# Fitting a nanobody to the strands and loops of a DUF4828 domain

An isoleucine on one of the target's strands meets the binder in two ways: its backbone offers hydrogen bonds, and its side chain offers a greasy surface to lean on. The target is a DUF4828 domain-containing protein from Liquorilactobacillus, and the binder is a 124-residue nanobody. All structures and binding effects described here come from computation, not from measurement.

Target sequence: MNISNRYIGKWNFKDDINGRVHILQITKTLNILIDNRELPGKIVHLDEKELLFLDTYGYHLRVDVSEDRPISLFDEADNQVYPVTRCENLGKTEVTKGK

Starting nanobody: EVQLVESGGGLVQPGGSLRLSCAASGRISSNGTMGWYRQAPGKGRELVAGIILIVGNTGYADSVKGRFTISRDNAKNTLYLQMNSLRPEDTAVYYCAFRRAVNISGNEESYDYWGQGTLVTVSS

Backbone model:
């Protein structure tokens, strides 16, 4: 199993200000999107325990792994650690999608 | 210290095939990506295909998906681009590039090493 597979997918996290849910997506090309917007930058480190991203403004994002799954996102620009959980059941019936 | 040398370019008719090679000298870090870029006359460089070295994941520009295949010979330190069903709009100088980052990017400014290029001309 390729070590990037644990990172690829979509994860929810909540901001502390509004409790709003955001979506972290990591693609098979290991690019990062937040709320469907791709972040310009570089993955500067990748192993089985962390993915470290450096954005073009010089701030880091770090995805930390426990038991082969992402558990948290550290956002250096906010100086905050957000718990993450895998997005469930995309495309389930009866889900009303708001804007 | 990495030097990249492309080969395999040439003149080919539409519908034909070519295989490009990129020989890398020096130590290639597994914490990087390699890719093929192309530059048509009067245009900027564009990403054609990339591969993340430590994990083997690949990505392709939409314009070449299904026609081009990037691959790597792990034993020979060599990157390949198999180009099938070639079209006149594929005419370009093709460059091999290396980036010290583990995500595939279309931003040419983020690449650390470039080859000198090999010309592919697709014309009847």
């Amino acid at each position: 199993m390729n070590i990037s597979n644990r990172y690829i997918g979509k994860w929810n996290f909540k901001d502390d200000i509004n409790g709003r849910v955001h979506i972290l997506q990591i693609t098979k090309t290991l690019n990062i999107l937040i709320d469907n917007r791709e972040l310009p930058g570089k993955i500067v480190h990748l192993d089985e325990k962390e993915l470290l991203f450096l954005d073009t403004y010089g701030y880091h994002l770090r995805v930390d792994v426990s038991e082969d799954r992402p558990i948290s996102l550290f956002d250096e620009a906010d100086n905050q650690v957000y718990p993450v959980t895998r997005c469930e059941n995309l495309g389930k019936t009866e889900v009303t999608k708001g804007k | 210290e990495v030097q990249l040398v492309e080969s395999g370019g040439g003149l080919v008719q539409p519908g034909g095939s070519l295989r490009l090679s990129c020989a890398a000298s020096g130590r290639i870090s597994s914490n990087g990506t390699m890719g093929w870029y192309r530059q048509a006359p009067g245009k900027g460089r564009e990403l054609v295909a990339g591969i993340i070295l430590i994990v083997g994941n690949t990505g392709y520009a939409d314009s070449v998906k299904g026609r081009f295949t990037i691959s790597r010979d792990n034993a020979k330190n060599t990157l390949y681009l198999q180009m099938n069903s070639l079209r006149p709009e594929d005419t370009a100088v093709y460059y091999c590039a290396f980036r010290r980052a583990v995500n595939i990017s279309g931003n040419e400014e983020s690449y650390d090493y470039w080859g000198q290029g090999t010309l592919v001309t697709v014309s009847s």

Numbering runs sequentially along each chain and follows no antibody scheme. The nanobody's CDR3 loop lies against the target's Ile43, its neighbors Gly41 and Lys42, and the stretch from Thr29 to Asn31. CDR2 reaches the target's Asn2, Ile3, Ser4 and Lys28, along with Thr29 and Leu30.

Each variant is compared with the working design, the best one so far. Substituted residues always belong to the binder, and the residues they contact belong to the target.

## CDR3 and its polar partners in CDR2

Problem: What happens with Asn57 to Glu and Asn103 to Gln together? Asn57, in CDR2, hydrogen-bonds to Asn2, Ser4 and the Lys28 backbone. Asn103, in CDR3, packs against Leu30, Lys42 and Ile43, and hydrogen-bonds to Asn31 and the backbones of Gly41 and Ile43.

Solution: Predicted affinity is far lower, and no reliable pose emerges. Both side chains grow by a carbon, which may push their polar ends past their partners, though either could be responsible.

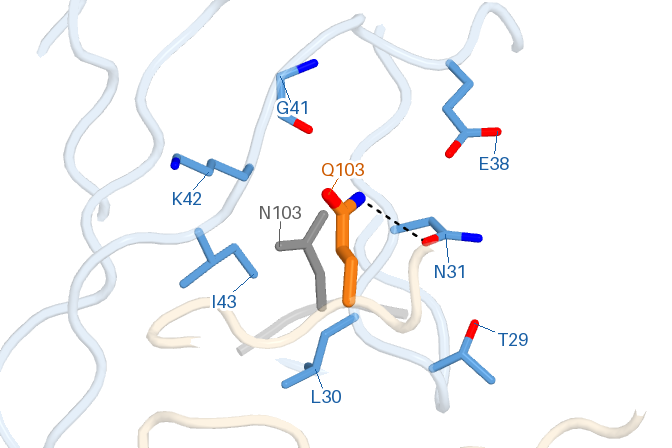
Asn103 to Gln near the target's Asn31, Gly41 and Ile43, with the old side chain gray, the new one orange and target residues blue. Each close-up shows one of several predicted models, with close polar atoms joined by dashes; the text counts only contacts that most of the models share.

Problem: How does Val102 to Glu fare? This CDR3 valine shares a backbone hydrogen bond with Ile43 and rests against Ile43 and Leu46.

Solution: The calculation strongly disfavors it and cannot place the binder with confidence. A carboxylate among these hydrocarbon side chains would probably shed water without gaining a partner.

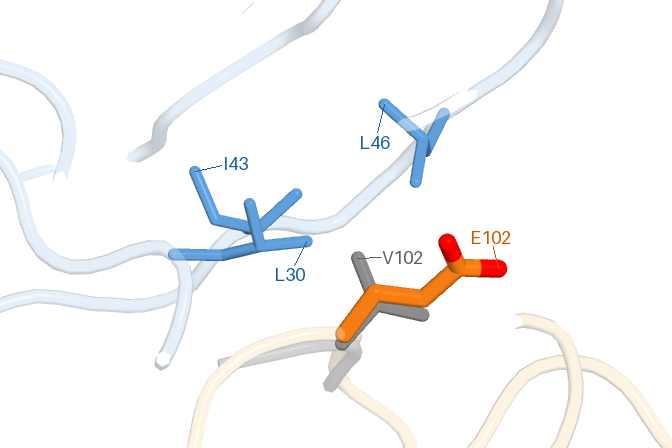
Val102 to Glu, overlaid on the earlier pose beside the target's Leu30, Ile43 and Leu46.

Problem: What does Ser110 to Asn do, at a CDR3 position that only grazes Lys42?

Solution: The modelled interface deteriorates. Asn110 makes no lasting target contact, but so faint a loss hardly explains the result.

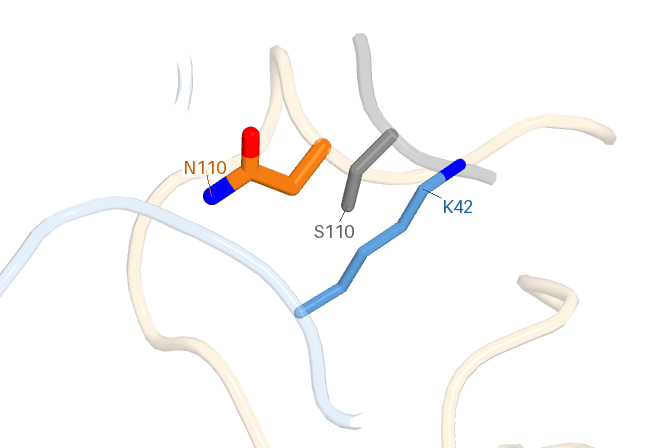
Ser110 to Asn, shown with the target's Lys42.

Problem: How do Arg99 to Ser and Ile104 to Arg combine in CDR3? Arg99 hydrogen-bonds to the Gly41 backbone. Ile104 packs against Thr29, pairs backbones with it, and uses its own backbone to bond to Asn31.

Solution: The pair is computed to be very unfavorable, leaving the pose uncertain. Serine is probably too short to reach Gly41, while arginine brings a long, charged chain to a packing position. Their effects cannot be separated.

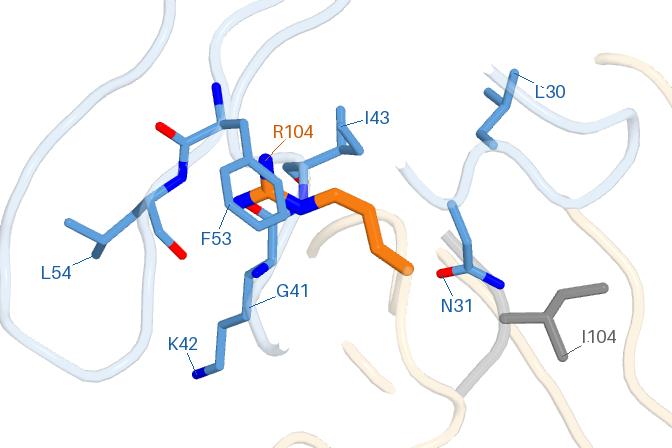
Ile104 to Arg, overlaid on the earlier pose near the target's Leu30, Asn31 and Ile43.

Problem: What about Ala101 to Asn with Ile104 to Leu? Ala101, also in CDR3, sits against Lys42, and Ile104 against Thr29.

Solution: Predicted affinity drops steeply, with no dependable binding arrangement. Asparagine may crowd Lys42, or leucine's different branching may unsettle the backbone pairing with Thr29.

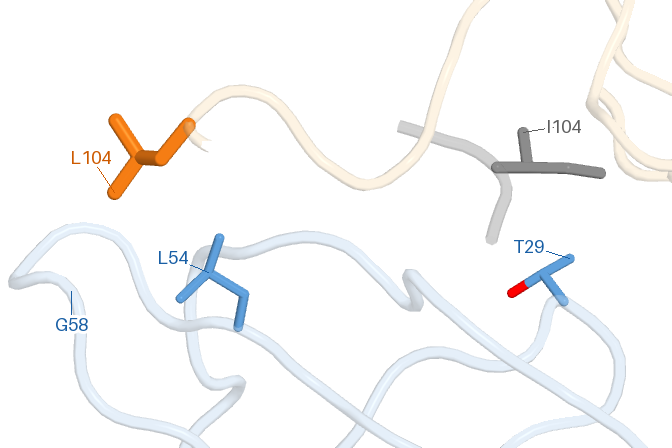
Ile104 to Leu, overlaid on the earlier pose next to the target's Thr29.

Problem: What follows from Asn103 to Ala alone, at the residue that links Asn31 with the Gly41 and Ile43 backbones?

Solution: The modelled interface deteriorates sharply, and the binder finds no convincing position. This single substitution points directly to the asparagine side chain. Its amide can both donate and accept hydrogen bonds, so it likely ties together target segments that a methyl group cannot.

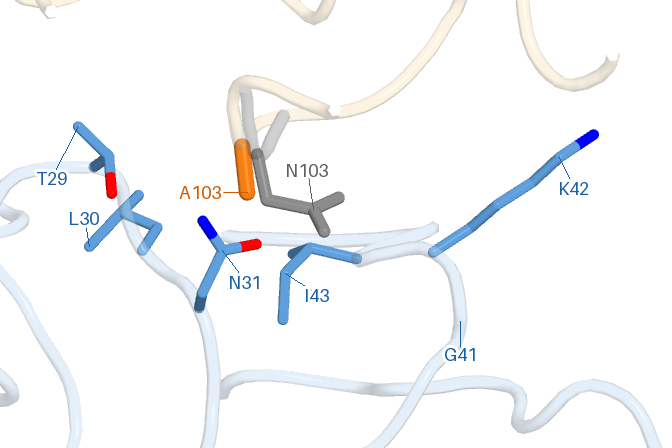
Asn103 to Ala, overlaid on the earlier pose among the target's Asn31, Gly41 and Ile43.

Problem: How does the design respond to Arg99 to Asp plus Asn103 to Met? Both original residues hydrogen-bond to the Gly41 backbone, and Asn103 also packs against Leu30, Lys42 and Ile43.

Solution: The variant is heavily disfavored by the calculation, and its pose is unresolved. Methionine could supply packing but lacks the amide, and aspartate reverses the charge at 99. Either may be enough.

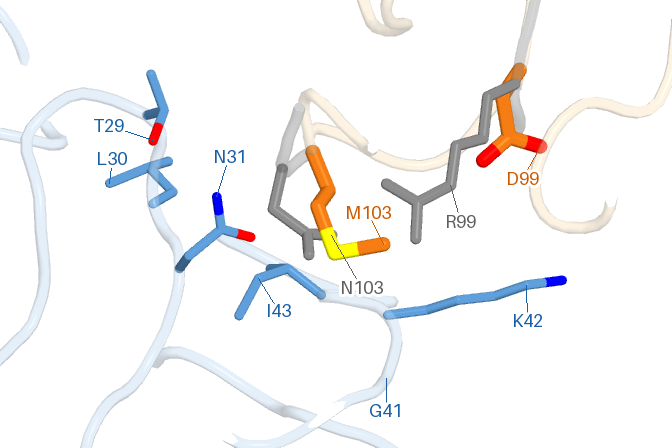
Asn103 to Met and Arg99 to Asp, overlaid on the earlier pose near the target's Asn31, Gly41 and Lys42.

## CDR2 and the neighboring CDR3 contacts

Problem: What comes of Asn57 to Asp with Arg99 to Asn? Asn57 bonds to Asn2, Ser4 and the Lys28 backbone, and Arg99 to the Gly41 backbone.

Solution: Predicted affinity is much lower, and no trustworthy complex forms in the model. Aspartate keeps asparagine's shape but cannot donate a hydrogen bond, which may matter at 57. The shorter residue at 99 could also contribute.

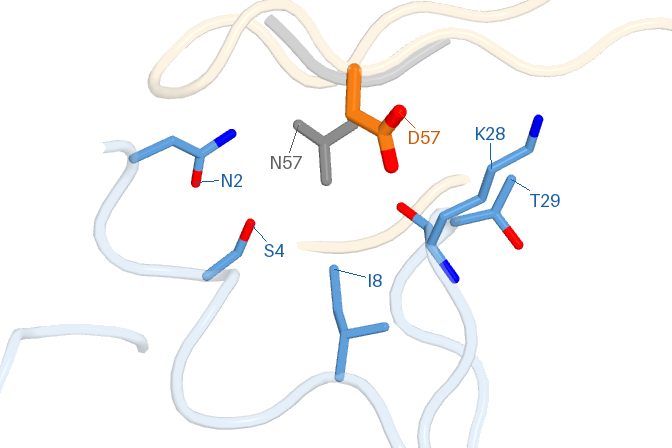
Asn57 to Asp, overlaid on the earlier pose with the target's Asn2, Ser4 and Lys28.

Problem: How does Asn57 to Tyr fare by itself, replacing the amide that bridges Asn2, Ser4 and Lys28?

Solution: It is computed to be strongly unfavorable, with no settled pose. A large ring with a distant hydroxyl probably cannot reproduce this compact hydrogen-bond network.

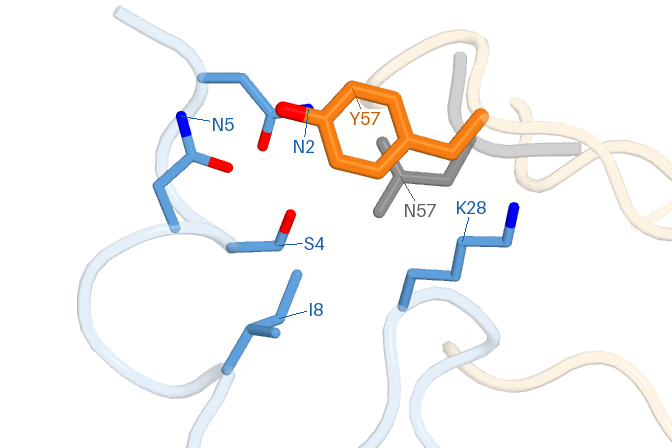
Asn57 to Tyr, overlaid on the earlier pose by the target's Asn2, Ser4 and Lys28.

Problem: What do Gly59 to Phe and Ile104 to Val do around Thr29? Gly59, in CDR2, just brushes that residue, whereas Ile104 packs against it and pairs with its backbone.

Solution: The modelled interface deteriorates greatly, and the binder's placement becomes doubtful. The ring may need space that glycine leaves free, or valine may give up useful packing. Neither is tested alone.

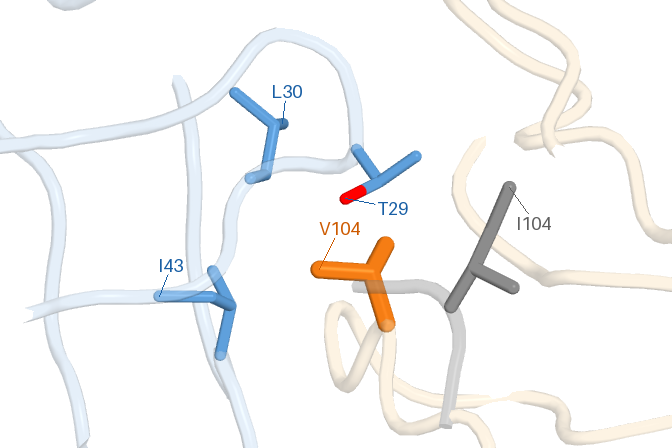
Ile104 to Val, overlaid on the earlier pose near the target's Thr29, Leu30 and Ile43.

Problem: What is the effect of Asn57 to Gln with Asn103 to Met? The first asparagine bonds around Asn2 and Ser4, the second between Asn31 and Ile43.

Solution: The calculation disfavors this by a wide margin and yields no credible pose. Glutamine moves one amide outward and methionine removes the other, so both polar networks may be disturbed.

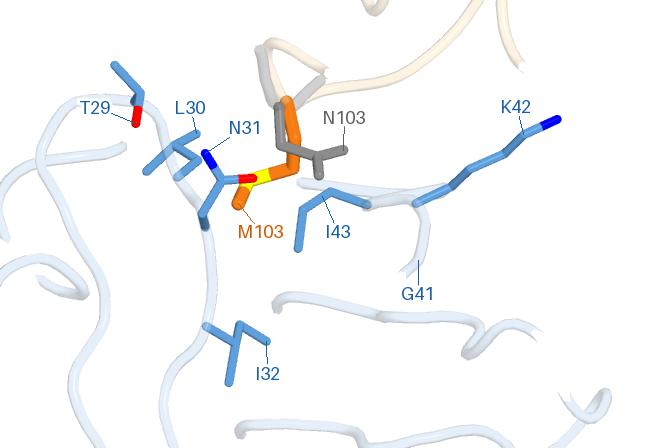
Asn103 to Met, overlaid on the earlier pose among the target's Leu30, Asn31, Gly41 and Ile43.

Problem: How about Arg99 to Leu and Ala101 to Leu, where the original residues meet the Gly41 backbone and Lys42, respectively?

Solution: Predicted affinity falls a long way, and the binding mode is left undefined. Leucine cannot make arginine's side-chain hydrogen bond and may be too bulky at 101, but the blame cannot be divided.

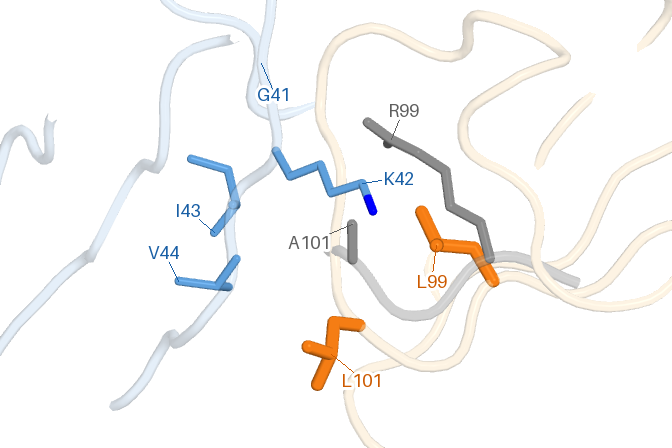
Ala101 to Leu and Arg99 to Leu, overlaid on the earlier pose along the target's Gly41 to Val44.

Problem: What results from Asn57 to Thr plus Val102 to Met? Asn57 bonds to Asn2, Ser4 and Lys28, while Val102 lies against Ile43 and Leu46.

Solution: The modelled interface deteriorates. Met102 keeps the backbone bond to Ile43 and extends its packing to Val44 and His45. Thr57, however, only skims Lys28, and the binder's Val55 loses its packing against Ser4. The CDR2 losses plausibly outweigh any gain at 102.

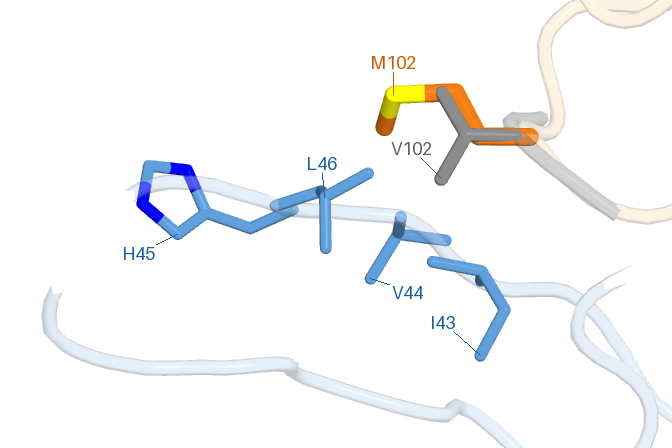
Val102 to Met beside the target's Ile43, Val44, His45 and Leu46.

## The surface around Leu30 and Leu46, and the flanks of CDR3

Problem: What does Ile52 to Phe do at a CDR2 position nestled against Thr29 and Leu30?

Solution: The substitution is computed to be highly unfavorable, and no clear pose survives. Both residues are hydrophobic, so the likelier cause is the size and flat shape of the ring.

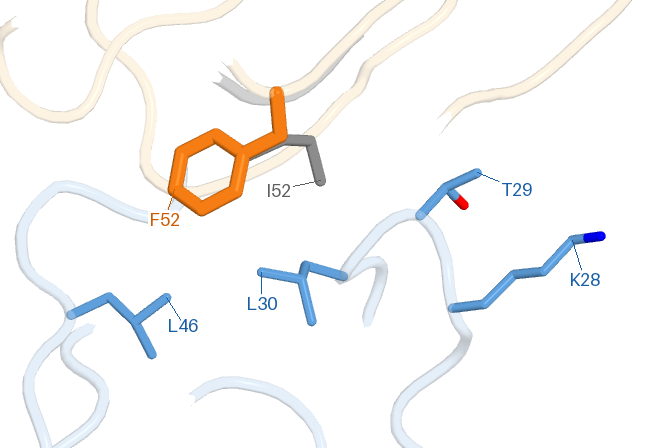
Ile52 to Phe, overlaid on the earlier pose by the target's Thr29 and Leu30.

Problem: How do Ile54 to Leu and Ser110 to Ala perform? Ile54, in CDR2, makes only glancing contact with Leu46, as Ser110 does with Lys42.

Solution: Predicted affinity is higher, and this variant becomes the working design. Leu54 now packs against Leu46, perhaps because it branches farther from the backbone. Ala110 has no persistent target contact, though it may still contribute. The binder's Arg99 loses its bond to Gly41, so that bond appears dispensable.

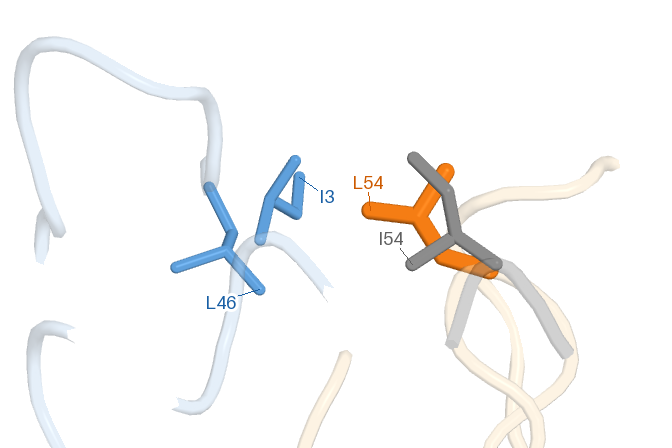
Ile54 to Leu, shown with the target's Ile3 and Leu46.

Problem: What happens with Ala101 to Phe, where a methyl group rests against Lys42?

Solution: The calculation strongly disfavors it, giving no firm pose. Together with the asparagine and leucine variants, this suggests little room at 101, although only phenylalanine is tested alone.

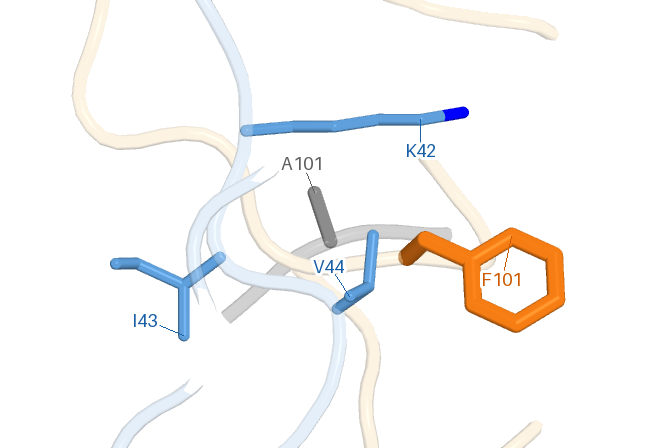
Ala101 to Phe, overlaid on the earlier pose beside the target's Lys42, Ile43 and Val44.

Problem: What is the effect of Glu108 to Pro, at a CDR3 position with no consistent target contact?

Solution: The modelled interface improves, and Pro108 joins the working design. It also stays clear of the target, so contacts do not explain the gain. Proline restricts the backbone and may help hold the loop in shape.

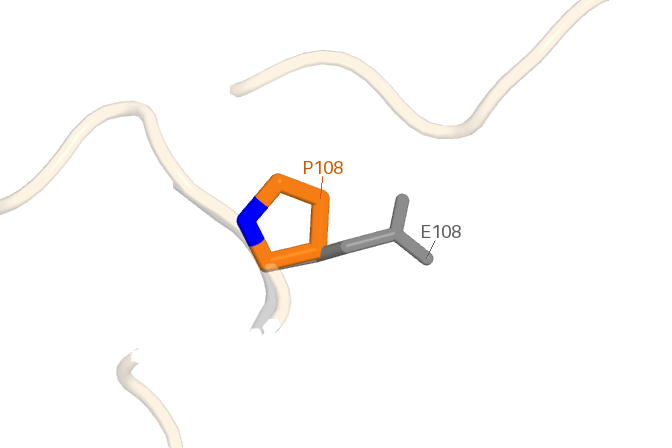
Glu108 to Pro, with no target residue close enough to be drawn.

Problem: How does Leu54 to Tyr fare, replacing the side chain that packs against Leu46?

Solution: Predicted affinity is far lower. Tyr54 contacts Ile3 and no longer packs against Leu46, suggesting that the ring does not fit where leucine sits and that its new contact is a poor exchange.

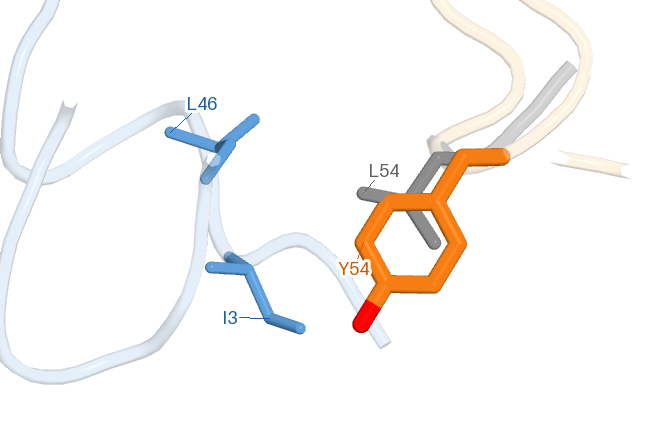
Leu54 to Tyr, shown with the target's Ile3 and Leu46.

Problem: What do Arg100 to Asp and Val102 to Ile do together? Arg100, in CDR3, lightly touches Lys42. Val102 pairs backbones with Ile43 and packs against Ile43 and Leu46.

Solution: The pair is favored by the calculation and enters the working design. Ile102 keeps valine's contacts and adds packing against His45. Asp100 still only grazes Lys42, although a negative charge may suit that neighborhood better than a positive one. Either substitution could carry the gain.

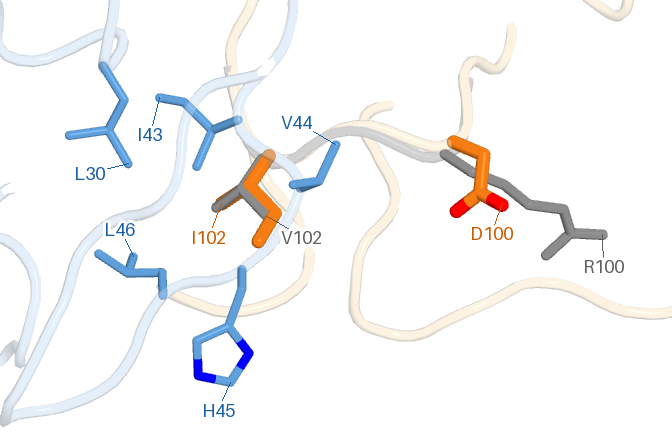
Val102 to Ile and Arg100 to Asp, with the target's Leu30, Ile43, His45 and Leu46.

## The whole interface

The best design overall carries Ile54 to Leu, Arg100 to Asp, Val102 to Ile, Glu108 to Pro and Ser110 to Ala. Its predicted affinity is far higher than that of the starting nanobody, and its interface is modelled with confidence.

Final nanobody: EVQLVESGGGLVQPGGSLRLSCAASGRISSNGTMGWYRQAPGKGRELVAGIILLVGNTGYADSVKGRFTISRDNAKNTLYLQMNSLRPEDTAVYYCAFRDAINISGNPEAYDYWGQGTLVTVSS

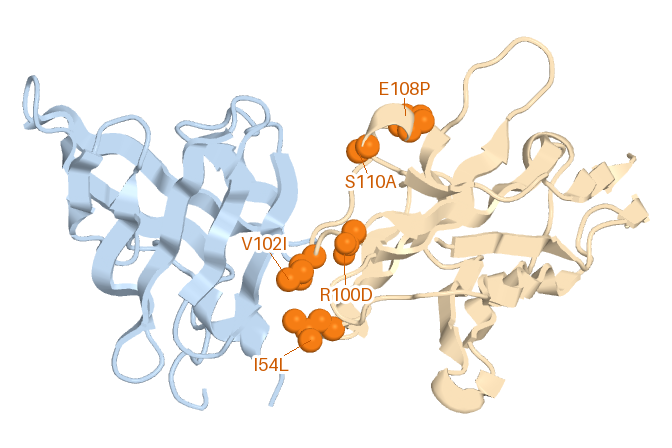
The final complex, with the target pale blue, the binder pale orange and the side chains that differ from the start as orange spheres.

The predictions favor a binder whose CDR3 pairs backbones with the target's Ile43 and Thr29, through positions 102 and 104. Between them, Asn103 supplies a short amide that links the target's Asn31, Gly41 and Ile43. In CDR2, Asn57 does similar work with the target's Asn2, Ser4 and Lys28, supported by the binder's Val55.

Around these polar anchors, the calculation prefers branched aliphatic side chains: Ile52 against the target's Thr29 and Leu30, Leu54 against Leu46, and Ile102 against Ile43, His45 and Leu46. Ile104 is worth retaining, although it is only ever replaced alongside another residue, and position 101 appears to need something as small as alanine. Proline at 108 is favored without touching the target.

The things to avoid, on these predictions, are aromatic rings at binder positions 52, 54, 57 and 101, a negative charge at 102, and the loss of either anchoring asparagine.